Client: One arginine on this target sits at the end of a helix, with several residues of my antibody's light chain gathered around it. The target is a helicase associated domain-containing protein from Streptomycetaceae, possibly just one domain of it, and the binder is an Fv.

Target: MERARRRERARSSQWTTTWASNLAAARQYAERGGHLDVPRSHVETIDGTAHTLGIFIANQRARRAGLAPERVAELTALGMRWG

Starting design: VH: QVQLQQSDAELVKPGASVKISCKASGYTFTSYFMHWVKQKPEQGLEWIGYITPYDGSTKYNEKFKGKATLTADKSSSTAYMQLNSLTSEDSAVYFCKMNQGQYWGQGTTLTVSS VL: DIVMTQSQKFMSTSLGNRVSVTCKASQNVEDFLAWFQQKPGQSPKTLIYSADRRPSGVPDRFTGSGSGTDFTLTINNVQSEDLAEYFCQQGNSGLYTFGGGTKLEIK

Folding the sequences together gives this model.
Amino acid sequence: MERARRRERARSSQWTTTWASNLAAARQYAERGGHLDVPRSHVETIDGTAHTLGIFIANQRARRAGLAPERVAELTALGMRWG
Amino acid sequence: QVQLQQSDAELVKPGASVKISCKASGYTFTSYFMHWVKQKPEQGLEWIGYITPYDGSTKYNEKFKGKATLTADKSSSTAYMQLNSLTSEDSAVYFCKMNQGQYWGQGTTLTVSS
Amino acid sequence: DIVMTQSQKFMSTSLGNRVSVTCKASQNVEDFLAWFQQKPGQSPKTLIYSADRRPSGVPDRFTGSGSGTDFTLTINNVQSEDLAEYFCQQGNSGLYTFGGGTKLEIK
């Protein structure tokens, strides 16, 4: 029962909160370091959940032209540099 | 040219309130957190808190909760810190700073004197 | 609270020398460590962030090193304008604390 519940939460969290959870990890990193120049290998942990934040940030920077304006604004507000 | 211009020195009586401003120019105000720092002679630097001007969210040093209130006005690119219920312990120089870059404001001296 | 200790309160050097300012954290702060310079009568300036990164406009004779609990700011080829107090600061928990400062004098 508990394993099924953990898998259900993980699956739901991955789909419904993928952007939101990555943004939360980015926010936590920015609050700690003051920037989003995150090393590619960096993993940020929130409440015991690991986020591959370095890869996430690198992907968004590489794919900037395809990002919705709201997503660009959210990352920019946390100190993301796009150049 | 990045500049953080703070309001003038204040001389106030105990029990009063003061609102210190920090006007940003030379960068996009909503793209950086704004921190506030207290400096007393011989006591060093103390972090007060920050504000995220984009959405107005704040985080405070527990010591300054209830003492300091941080706000930001996006239209004027200005961050504010209000200090309440002033005592002589609040006499200090107060700085604003961006979360990135080398620049701090020039400082605002607050003197609380009976 | 994470205590930041700068064991040397005063240091003295001559122009052109290399000096190292040390900072020790009471617990692991990873690389979330900054260095600030405050010249007499002036506001502080950020010299180093993320332990070893320089903001734009900071001369490359200032370098940062270390991770975890032991950090060093190195000033190469000391100039007369380097007369200042130097502070470290950690932000690992999102709650920031400063070191007590190191005053550098130049003979």
């Amino acid at each position: 029962m508990e394993r099924a519940r953990r898998r259900e939460r993980a699956r739901s969290s991955q789909w419904t909160t993928t952007w939101a959870s990555n943004l939360a990890a980015a926010r936590q990193y920015a609050e700690r370091g003051g920037h989003l120049d995150v090393p590619r290998s960096h993993v940020e942990t929130i409440d015991g959940t690991a986020h591959t934040l370095g890869i996430f940030i690198a992907n968004q920077r590489a794919r900037r032209a395809g990002l919705a304006p709201e997503r660009v604004a959210e990352l920019t507000a946390l100190g993301m540099r796009w150049g | 040219q990045v500049q953080l211009q703070q309001s003038d020195a204040e001389l106030v009586k105990p029990g009063a309130s003061v609102k210190i401003s920090c006007k940003a120019s030379g960068y996009t105000f909503t793209s950086y957190f704004m921190h506030w720092v207290k400096q007393k002679p011989e006591q060093g630097l103390e972090w007060i808190g920050y504000i995220t001007p984009y959405d107005g969210s704040t985080k405070y040093n527990e010591k300054f909760k209830g003492k300091a209130t941080l706000t930001a006005d996006k239209s004027s690119s200005t961050a504010y810190m209000q200090l309440n219920s002033l005592t002589s312990e609040d006499s200090a120089v107060y700085f604003c700073k961006m979360n990135q870059g080398q620049y701090w404001g020039q400082g605002t001296t607050l003197t609380v004197s009976s | 609270d994470i205590v930041m200790t700068q064991s040397q309160k005063f240091m003295s050097t001559s122009l052109g020398n290399r000096v190292s300012v040390t900072c020790k954290a009471s617990q692991n702060v990873e690389d979330f460590l900054a260095w600030f310079q405050q010249k007499p009568g002036q506001s502080p300036k950020t010299l180093i962030y993320s332990a070893d990164r320089r903001p734009s406009g900071v001369p490359d004779r200032f370098t940062g090193s270390g991770s975890g609990t032991d950090f060093t700011l190195t000033i190469n080829n000391v100039q007369s304008e380097d007369l200042a107090e130097y502070f470290c600061q950690q932000g690992n928990s999102g709650l920031y604390t400063f070191g007590g400062g190191t005053k550098l004098e130049i003979k």

Consultant: That is target R32, numbering sequentially along each chain instead of by an antibody scheme. Light E30, F32 and N92 all contact it, while the heavy chain covers target R27, A30 and E31 and reaches a second helix at target A77. Every structure and outcome here is computed, with no experiment behind it. In each round, the parent is the best design so far.

Client: The first swap is light F32W, in CDR-L1, where the phenylalanine rests against target Y29, R32 and G33. What does it do to predicted binding?

Consultant: It weakens it severely, and no reliable bound structure emerges. The larger ring may not fit these surroundings, but there are no contacts to check. The starting design remains the parent.

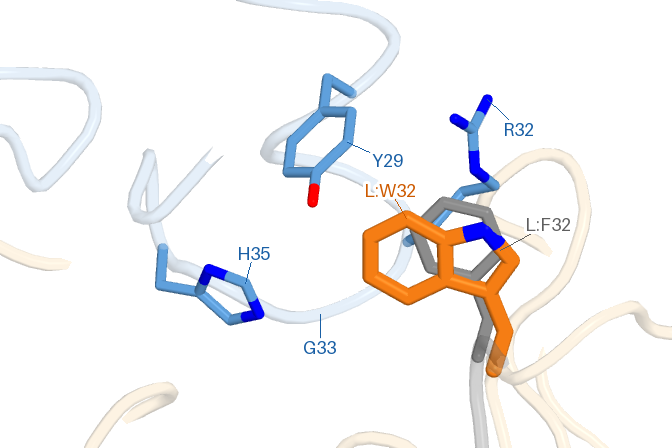
Light F32W near target Y29, R32, G33 and H35, with the old side chain gray, the new one orange and target residues blue. The close-ups each come from a single predicted structure, whose polar contacts are dashed; the text goes by what most predictions agree on, which may be fewer bonds.

Client: Heavy Y32, in CDR-H1, only grazes target A77. Is heavy Y32G harmful or helpful to the modelled complex?

Consultant: Helpful, and it becomes the parent. The glycine forms backbone-to-backbone hydrogen bonds with target T76 and A77, and heavy S31 gains one to the backbone of target T76. Removing the ring probably lets the loop approach the end of that helix.

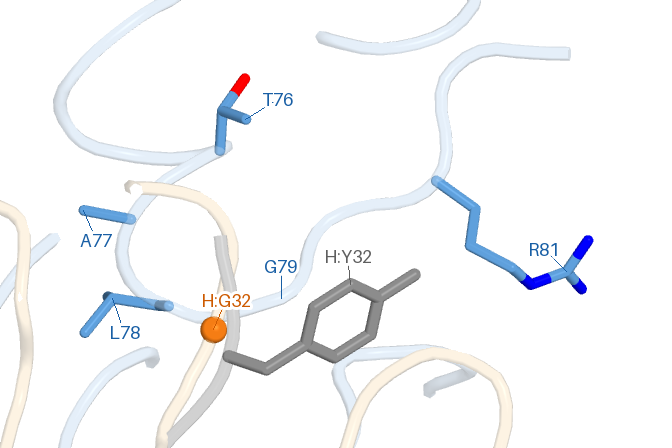
Heavy Y32G beside target T76, A77, L78 and G79.

Client: Light G91, in CDR-L3, scarcely meets target E31 and R32. Is predicted binding enhanced by light G91S?

Consultant: No, essentially unaltered. The serine lies against target R32 and hydrogen-bonds to its backbone, but heavy G32 loses its bond to target T76 and heavy Y54 leaves target A73. Gains and losses may cancel. The parent stays.

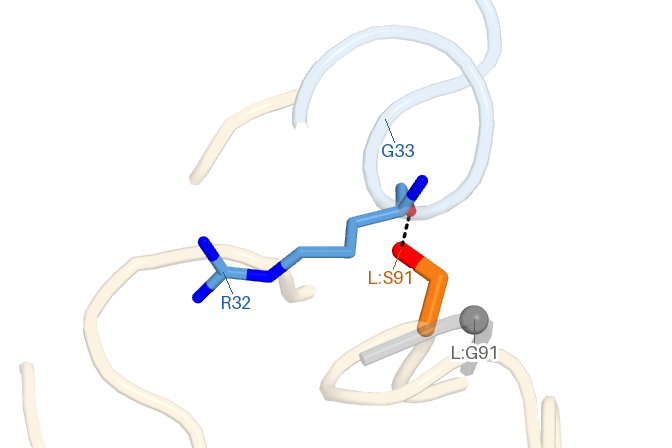
Light G91S with target R32 and G33.

Client: Suppose both light positions change, the ring on target Y29, R32 and G33 and the glycine near target E31 and R32. What is the expected affinity change for light F32W/G91S?

Consultant: An increase, and both swaps go forward. The tryptophan covers the same residues as the phenylalanine, and the serine again packs against target R32 and bonds to its backbone. Heavy T52 gains a hydrogen bond to target R27, and heavy K59 a salt bridge to target E31. Lost are the light E30 salt bridge to target R32, the light Y49 contact with target H35 and the heavy G32 bond to target T76. Neither swap helps alone, so I infer that the serine steadies an arrangement in which the larger ring is useful.

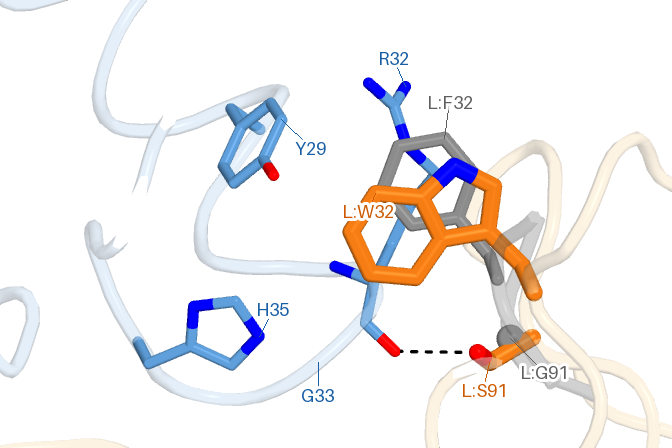
Light F32W/G91S with target Y29, R32, G33 and H35.

Client: Heavy S57, in CDR-H2, hydrogen-bonds to target R27. For predicted binding, is heavy S57G an upgrade or a downgrade?

Consultant: Neither; a sideways move, so the parent stands. The glycine makes no lasting contact with the target. The serine's bond seems dispensable, perhaps because heavy T52 also holds that arginine.

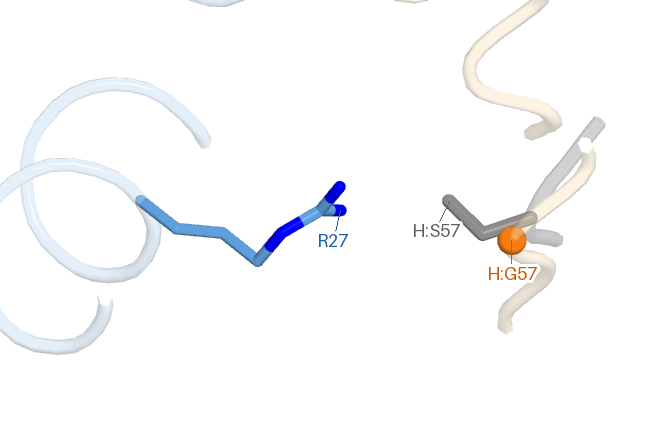
Heavy S57G next to target R27.

Client: Then take heavy T52, with its hydrogen bond to target R27. What does heavy T52E do to modelled binding?

Consultant: It weakens it, and the swap is dropped. The glutamate forms a salt bridge with target R27, but heavy F33 loses its packing against target L78. The charge pair may not repay the cost of stripping water from a carboxylate and disturbing a neighbor.

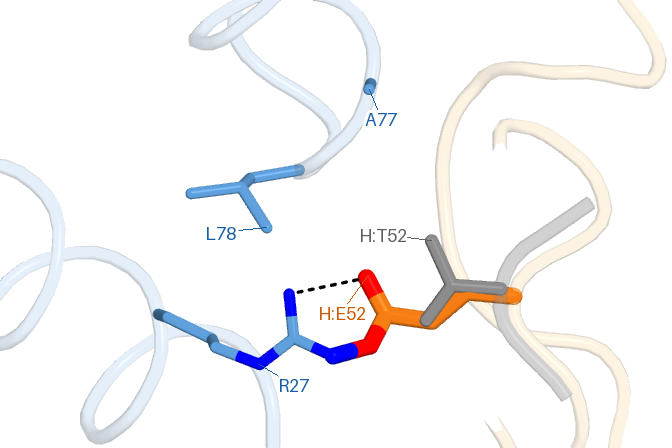
Heavy T52E with target R27, A77 and L78.

Client: Light G94, in CDR-L3, just brushes target E31. Is light G94R predicted to harm or help the complex?

Consultant: Neither; roughly neutral, and it is not kept. The arginine only skims target Q28, which suggests that it stays mostly in solvent.

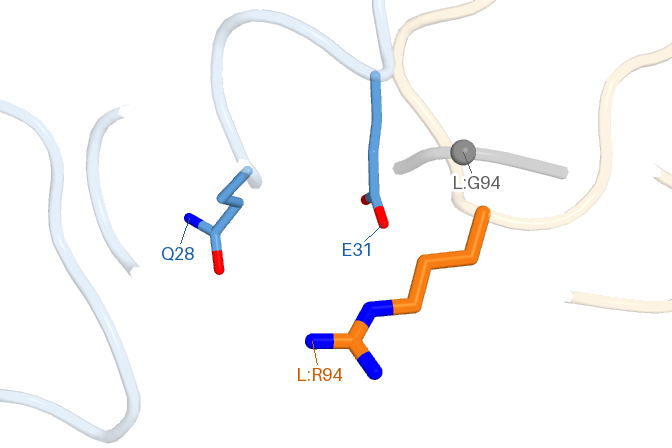
Light G94R near target Q28 and E31.

Client: In this parent, light N92 has only marginal contact with target R32. Is binding expected to be enhanced by light N92W?

Consultant: No, essentially unaltered. The new tryptophan leans on target R32 and hydrogen-bonds to it through its own backbone, while light W32 loses contact with target G33. That looks like an even trade, and the parent is unchanged.

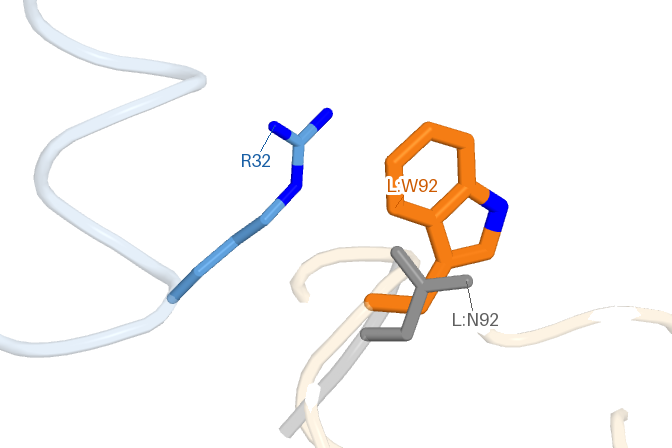
Light N92W beside target R32.

Client: Light S91 packs against target R32 and bonds to its backbone. What is the expected affinity change on reverting it, with light S91G?

Consultant: A large decrease, with no dependable placement of the antibody, so the serine stays. This echoes the first round: light W32 with glycine at light 91 fares badly whether heavy 32 is tyrosine or glycine.

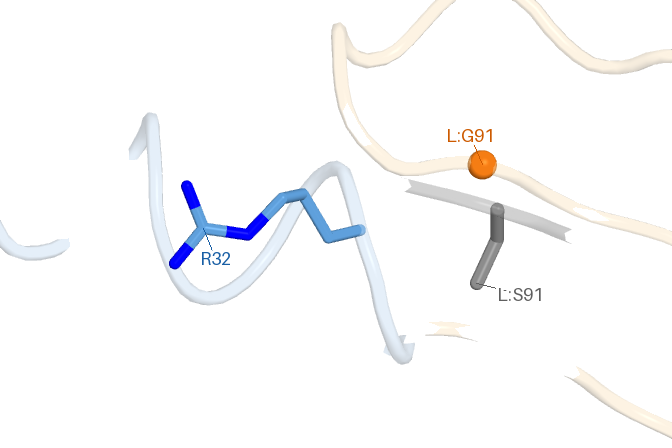
Light S91G beside target R32.

Client: Heavy T30, in CDR-H1, hardly reaches target A77, and heavy K59, in CDR-H2, has the salt bridge to target E31. Is heavy T30W/K59Y a predicted upgrade or downgrade?

Consultant: A steep downgrade, and the pair is discarded. No trustworthy complex is available to inspect. Tyrosine cannot replace the lysine's charge, which is a plausible cause, but the bulky tryptophan could also be responsible.

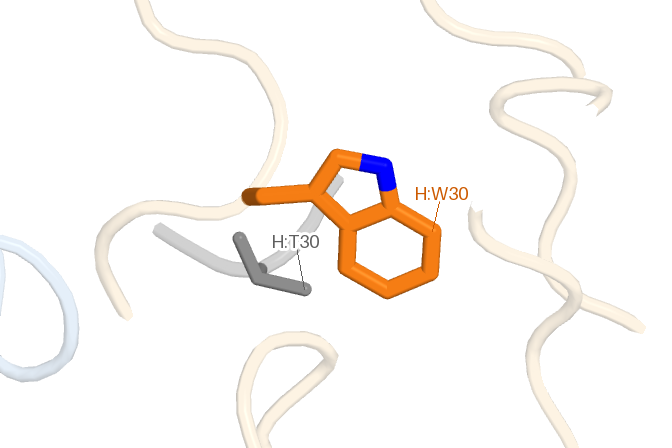
Heavy T30W, with no target residue close enough to be drawn.

Client: Heavy Y54, in CDR-H2, lies across target A73 and A77. What does heavy Y54I do to computed binding?

Consultant: It weakens it, so the tyrosine stays. Isoleucine keeps target A77 but loses target A73, although light Y49 regains target H35. The alanines are a helical turn apart and offer a shallow surface that a broad ring probably covers better than a branched side chain.

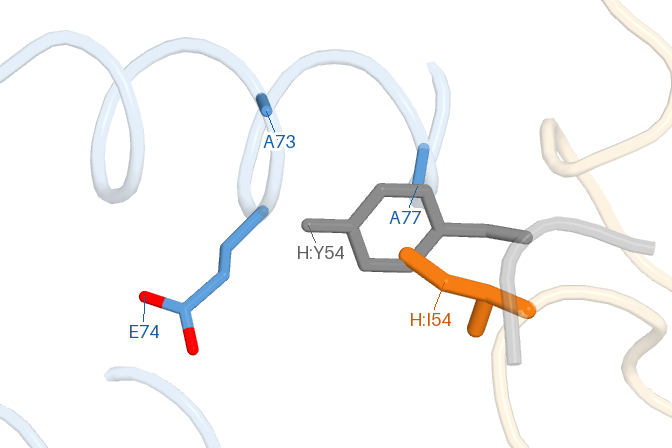
Heavy Y54I with target A73, E74 and A77.

Client: Back to heavy T52 and its bond to target R27. Is heavy T52D harmful or helpful in the predictions?

Consultant: Very harmful, and the threonine remains. Aspartate makes a salt bridge to target R27, but the antibody shifts. Heavy S31 and G32 lose their bonds to target T76 and A77, and heavy F33 leaves target A30. New contacts, from heavy Y54 to target R27, heavy N99 to target E31 and light S50 to target H35, apparently do not compensate. Both acids seem to pair with the arginine at the expense of the surrounding fit.

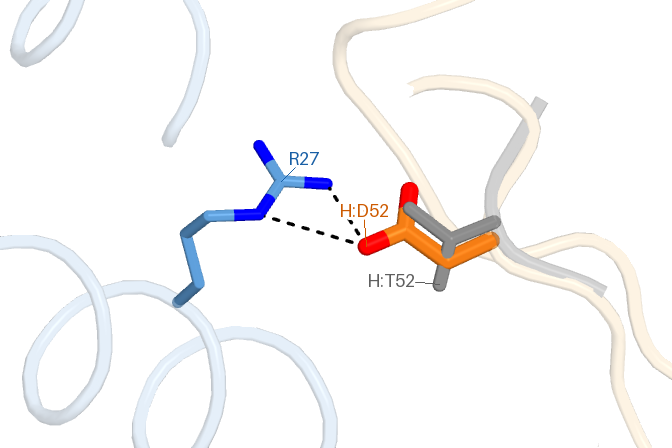
Heavy T52D at target R27, with the old binder laid onto the new pose.

Client: Light S91A removes the hydroxyl from the serine that touches target R32 and bonds to its backbone. Is predicted binding enhanced?

Consultant: No, greatly diminished, and the parent holds. Alanine keeps the packing but loses the hydrogen bond. Together with the glycine result, this suggests that the hydroxyl is what matters alongside light W32.

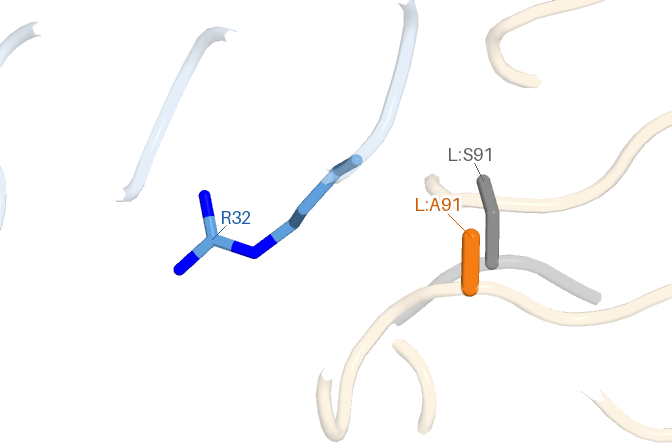
Light S91A beside target R32.

Client: Light Y96, in CDR-L3, hydrogen-bonds to the backbone of target E31. What is the expected affinity change for light Y96M?

Consultant: None to speak of, so the tyrosine is retained. Methionine gives up the bond and makes only glancing contact with target E31 and R32. The contacts do not explain why this costs so little.

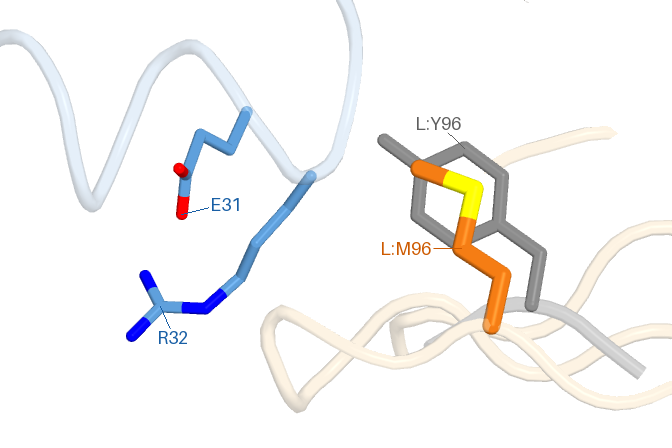
Light Y96M near target E31 and R32.

Client: Heavy Y54 covers target A73 and A77, and heavy N99, in CDR-H3, sits against target G34. For modelled binding, is heavy Y54N/N99S an upgrade or a downgrade?

Consultant: A large downgrade, and neither swap is kept. The asparagine reaches only target A77, and the serine nearly loses target G34. Both side chains shrink, so reduced packing is a likely cause, though I cannot divide the blame.

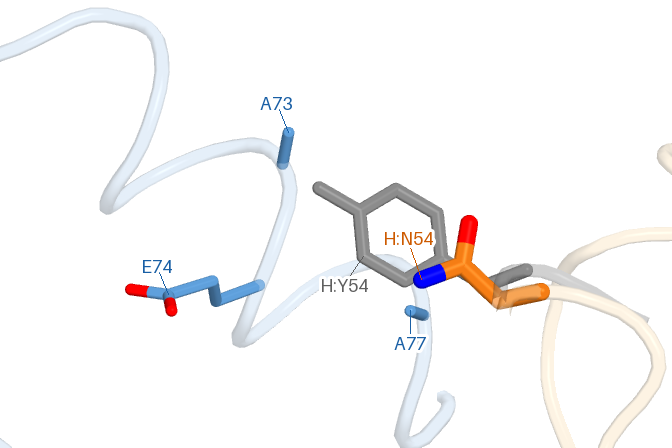
Heavy Y54N with target A73, E74 and A77.

Client: Heavy T30L changes just the threonine at the fringe of target A77. What does it do to predicted binding?

Consultant: Nothing notable; it holds steady, as does the parent. The leucine is equally peripheral. Elsewhere, light Y49 and S50 engage target H35 and light R53 forms a salt bridge with target D37, without evident benefit.

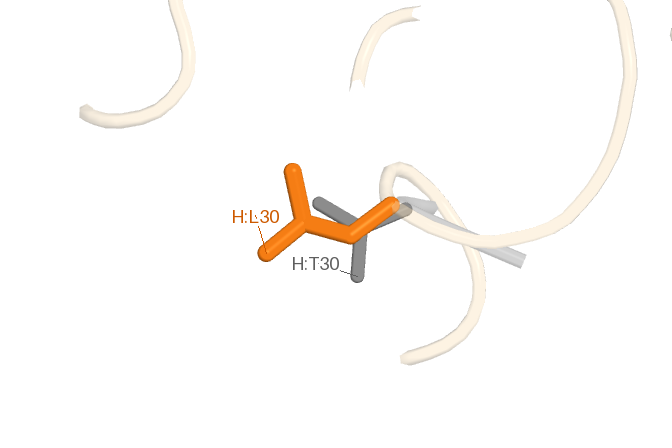
Heavy T30L, with no target residue near enough to show.

Client: Heavy Q100, in CDR-H3, lightly touches target G34, G79 and R81. Is heavy Q100K harmful or helpful to the computed complex?

Consultant: Helpful, and this is the new parent. The lysine packs against target G79, with no salt bridge. Heavy N99 gains hydrogen bonds to the backbone of target A30 and E31, and heavy F33 reaches target R27, though light W32 loses target G33. The loop probably seats better, and a positive charge may suit the exposed carbonyls at these helix ends.

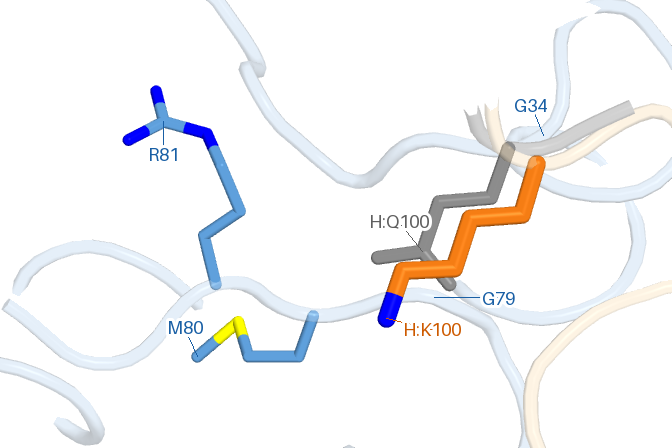
Heavy Q100K with target G34, G79, M80 and R81.

Client: Besides those bonds, heavy N99 now packs against target G33 and G34, while heavy Y54 spans target A73, E74 and A77. Is binding predicted to be enhanced by heavy Y54V/N99L?

Consultant: No, sharply diminished, so the parent stays. Valine reaches only target A77. Leucine keeps the packing, but its side chain cannot hydrogen-bond. Heavy F33 loses target R27, heavy K59 its salt bridge and heavy Q102 a bond to the backbone of target G33, while light W32 regains that glycine. Either swap, or both, could account for the drop.

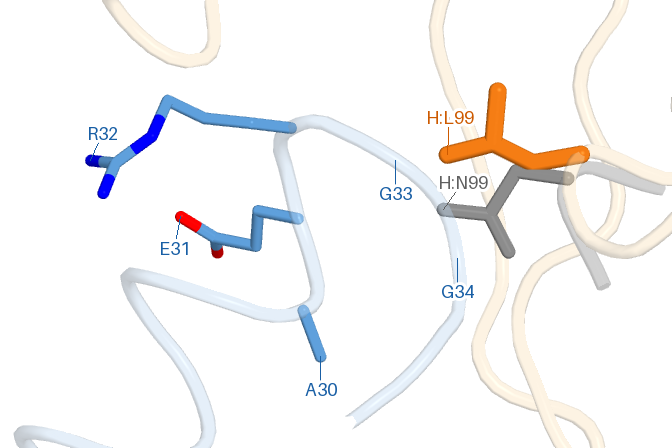
Heavy N99L with target A30, E31, R32, G33 and G34.

Client: Which design comes out best overall?

Consultant: The one carrying heavy Y32G/Q100K and light F32W/G91S. Its interface is confidently modelled, and its predicted binding is far better than the start's.

Final design: VH: QVQLQQSDAELVKPGASVKISCKASGYTFTSGFMHWVKQKPEQGLEWIGYITPYDGSTKYNEKFKGKATLTADKSSSTAYMQLNSLTSEDSAVYFCKMNKGQYWGQGTTLTVSS VL: DIVMTQSQKFMSTSLGNRVSVTCKASQNVEDWLAWFQQKPGQSPKTLIYSADRRPSGVPDRFTGSGSGTDFTLTINNVQSEDLAEYFCQQSNSGLYTFGGGTKLEIK

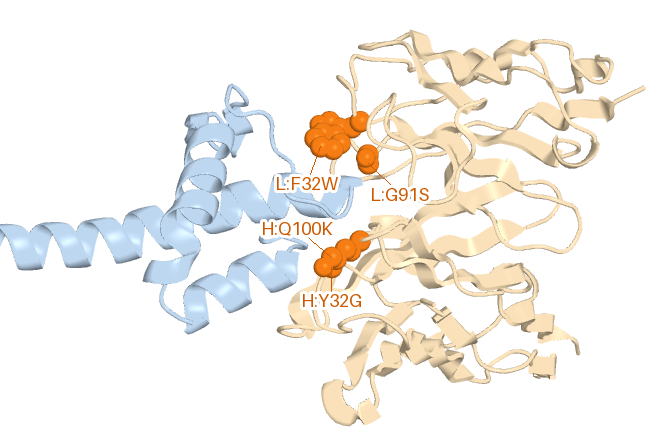
The whole final complex, with the target pale blue, the binder pale orange and the side chains that differ from the start as orange spheres.

Client: So what does this target want from a binder?

Consultant: The predictions favor a close approach to its exposed backbone. That means glycine at heavy 32, so that CDR-H1 can bond to target T76 and A77, and lysine at heavy 100, with the polar heavy N99 bonding to target A30 and E31. Around target Y29 and R32, they favor tryptophan at light 32, but only with serine at light 91, although the final model shows that serine packing without its earlier hydrogen bond.

Aromatic rings cover the helices: heavy Y54 lies over target A73 and A77, and heavy F33 and Y50, neither of them varied, meet target E31, which also pairs with heavy K59. Heavy S57G and T30L and light N92W, G94R and Y96M are tolerated but bring no clear gain.

The predictions argue against acids in place of the neutral heavy T52, despite the nearby target R27, against smaller nonaromatic residues at heavy 54, and against keeping light W32 without the hydroxyl at light 91.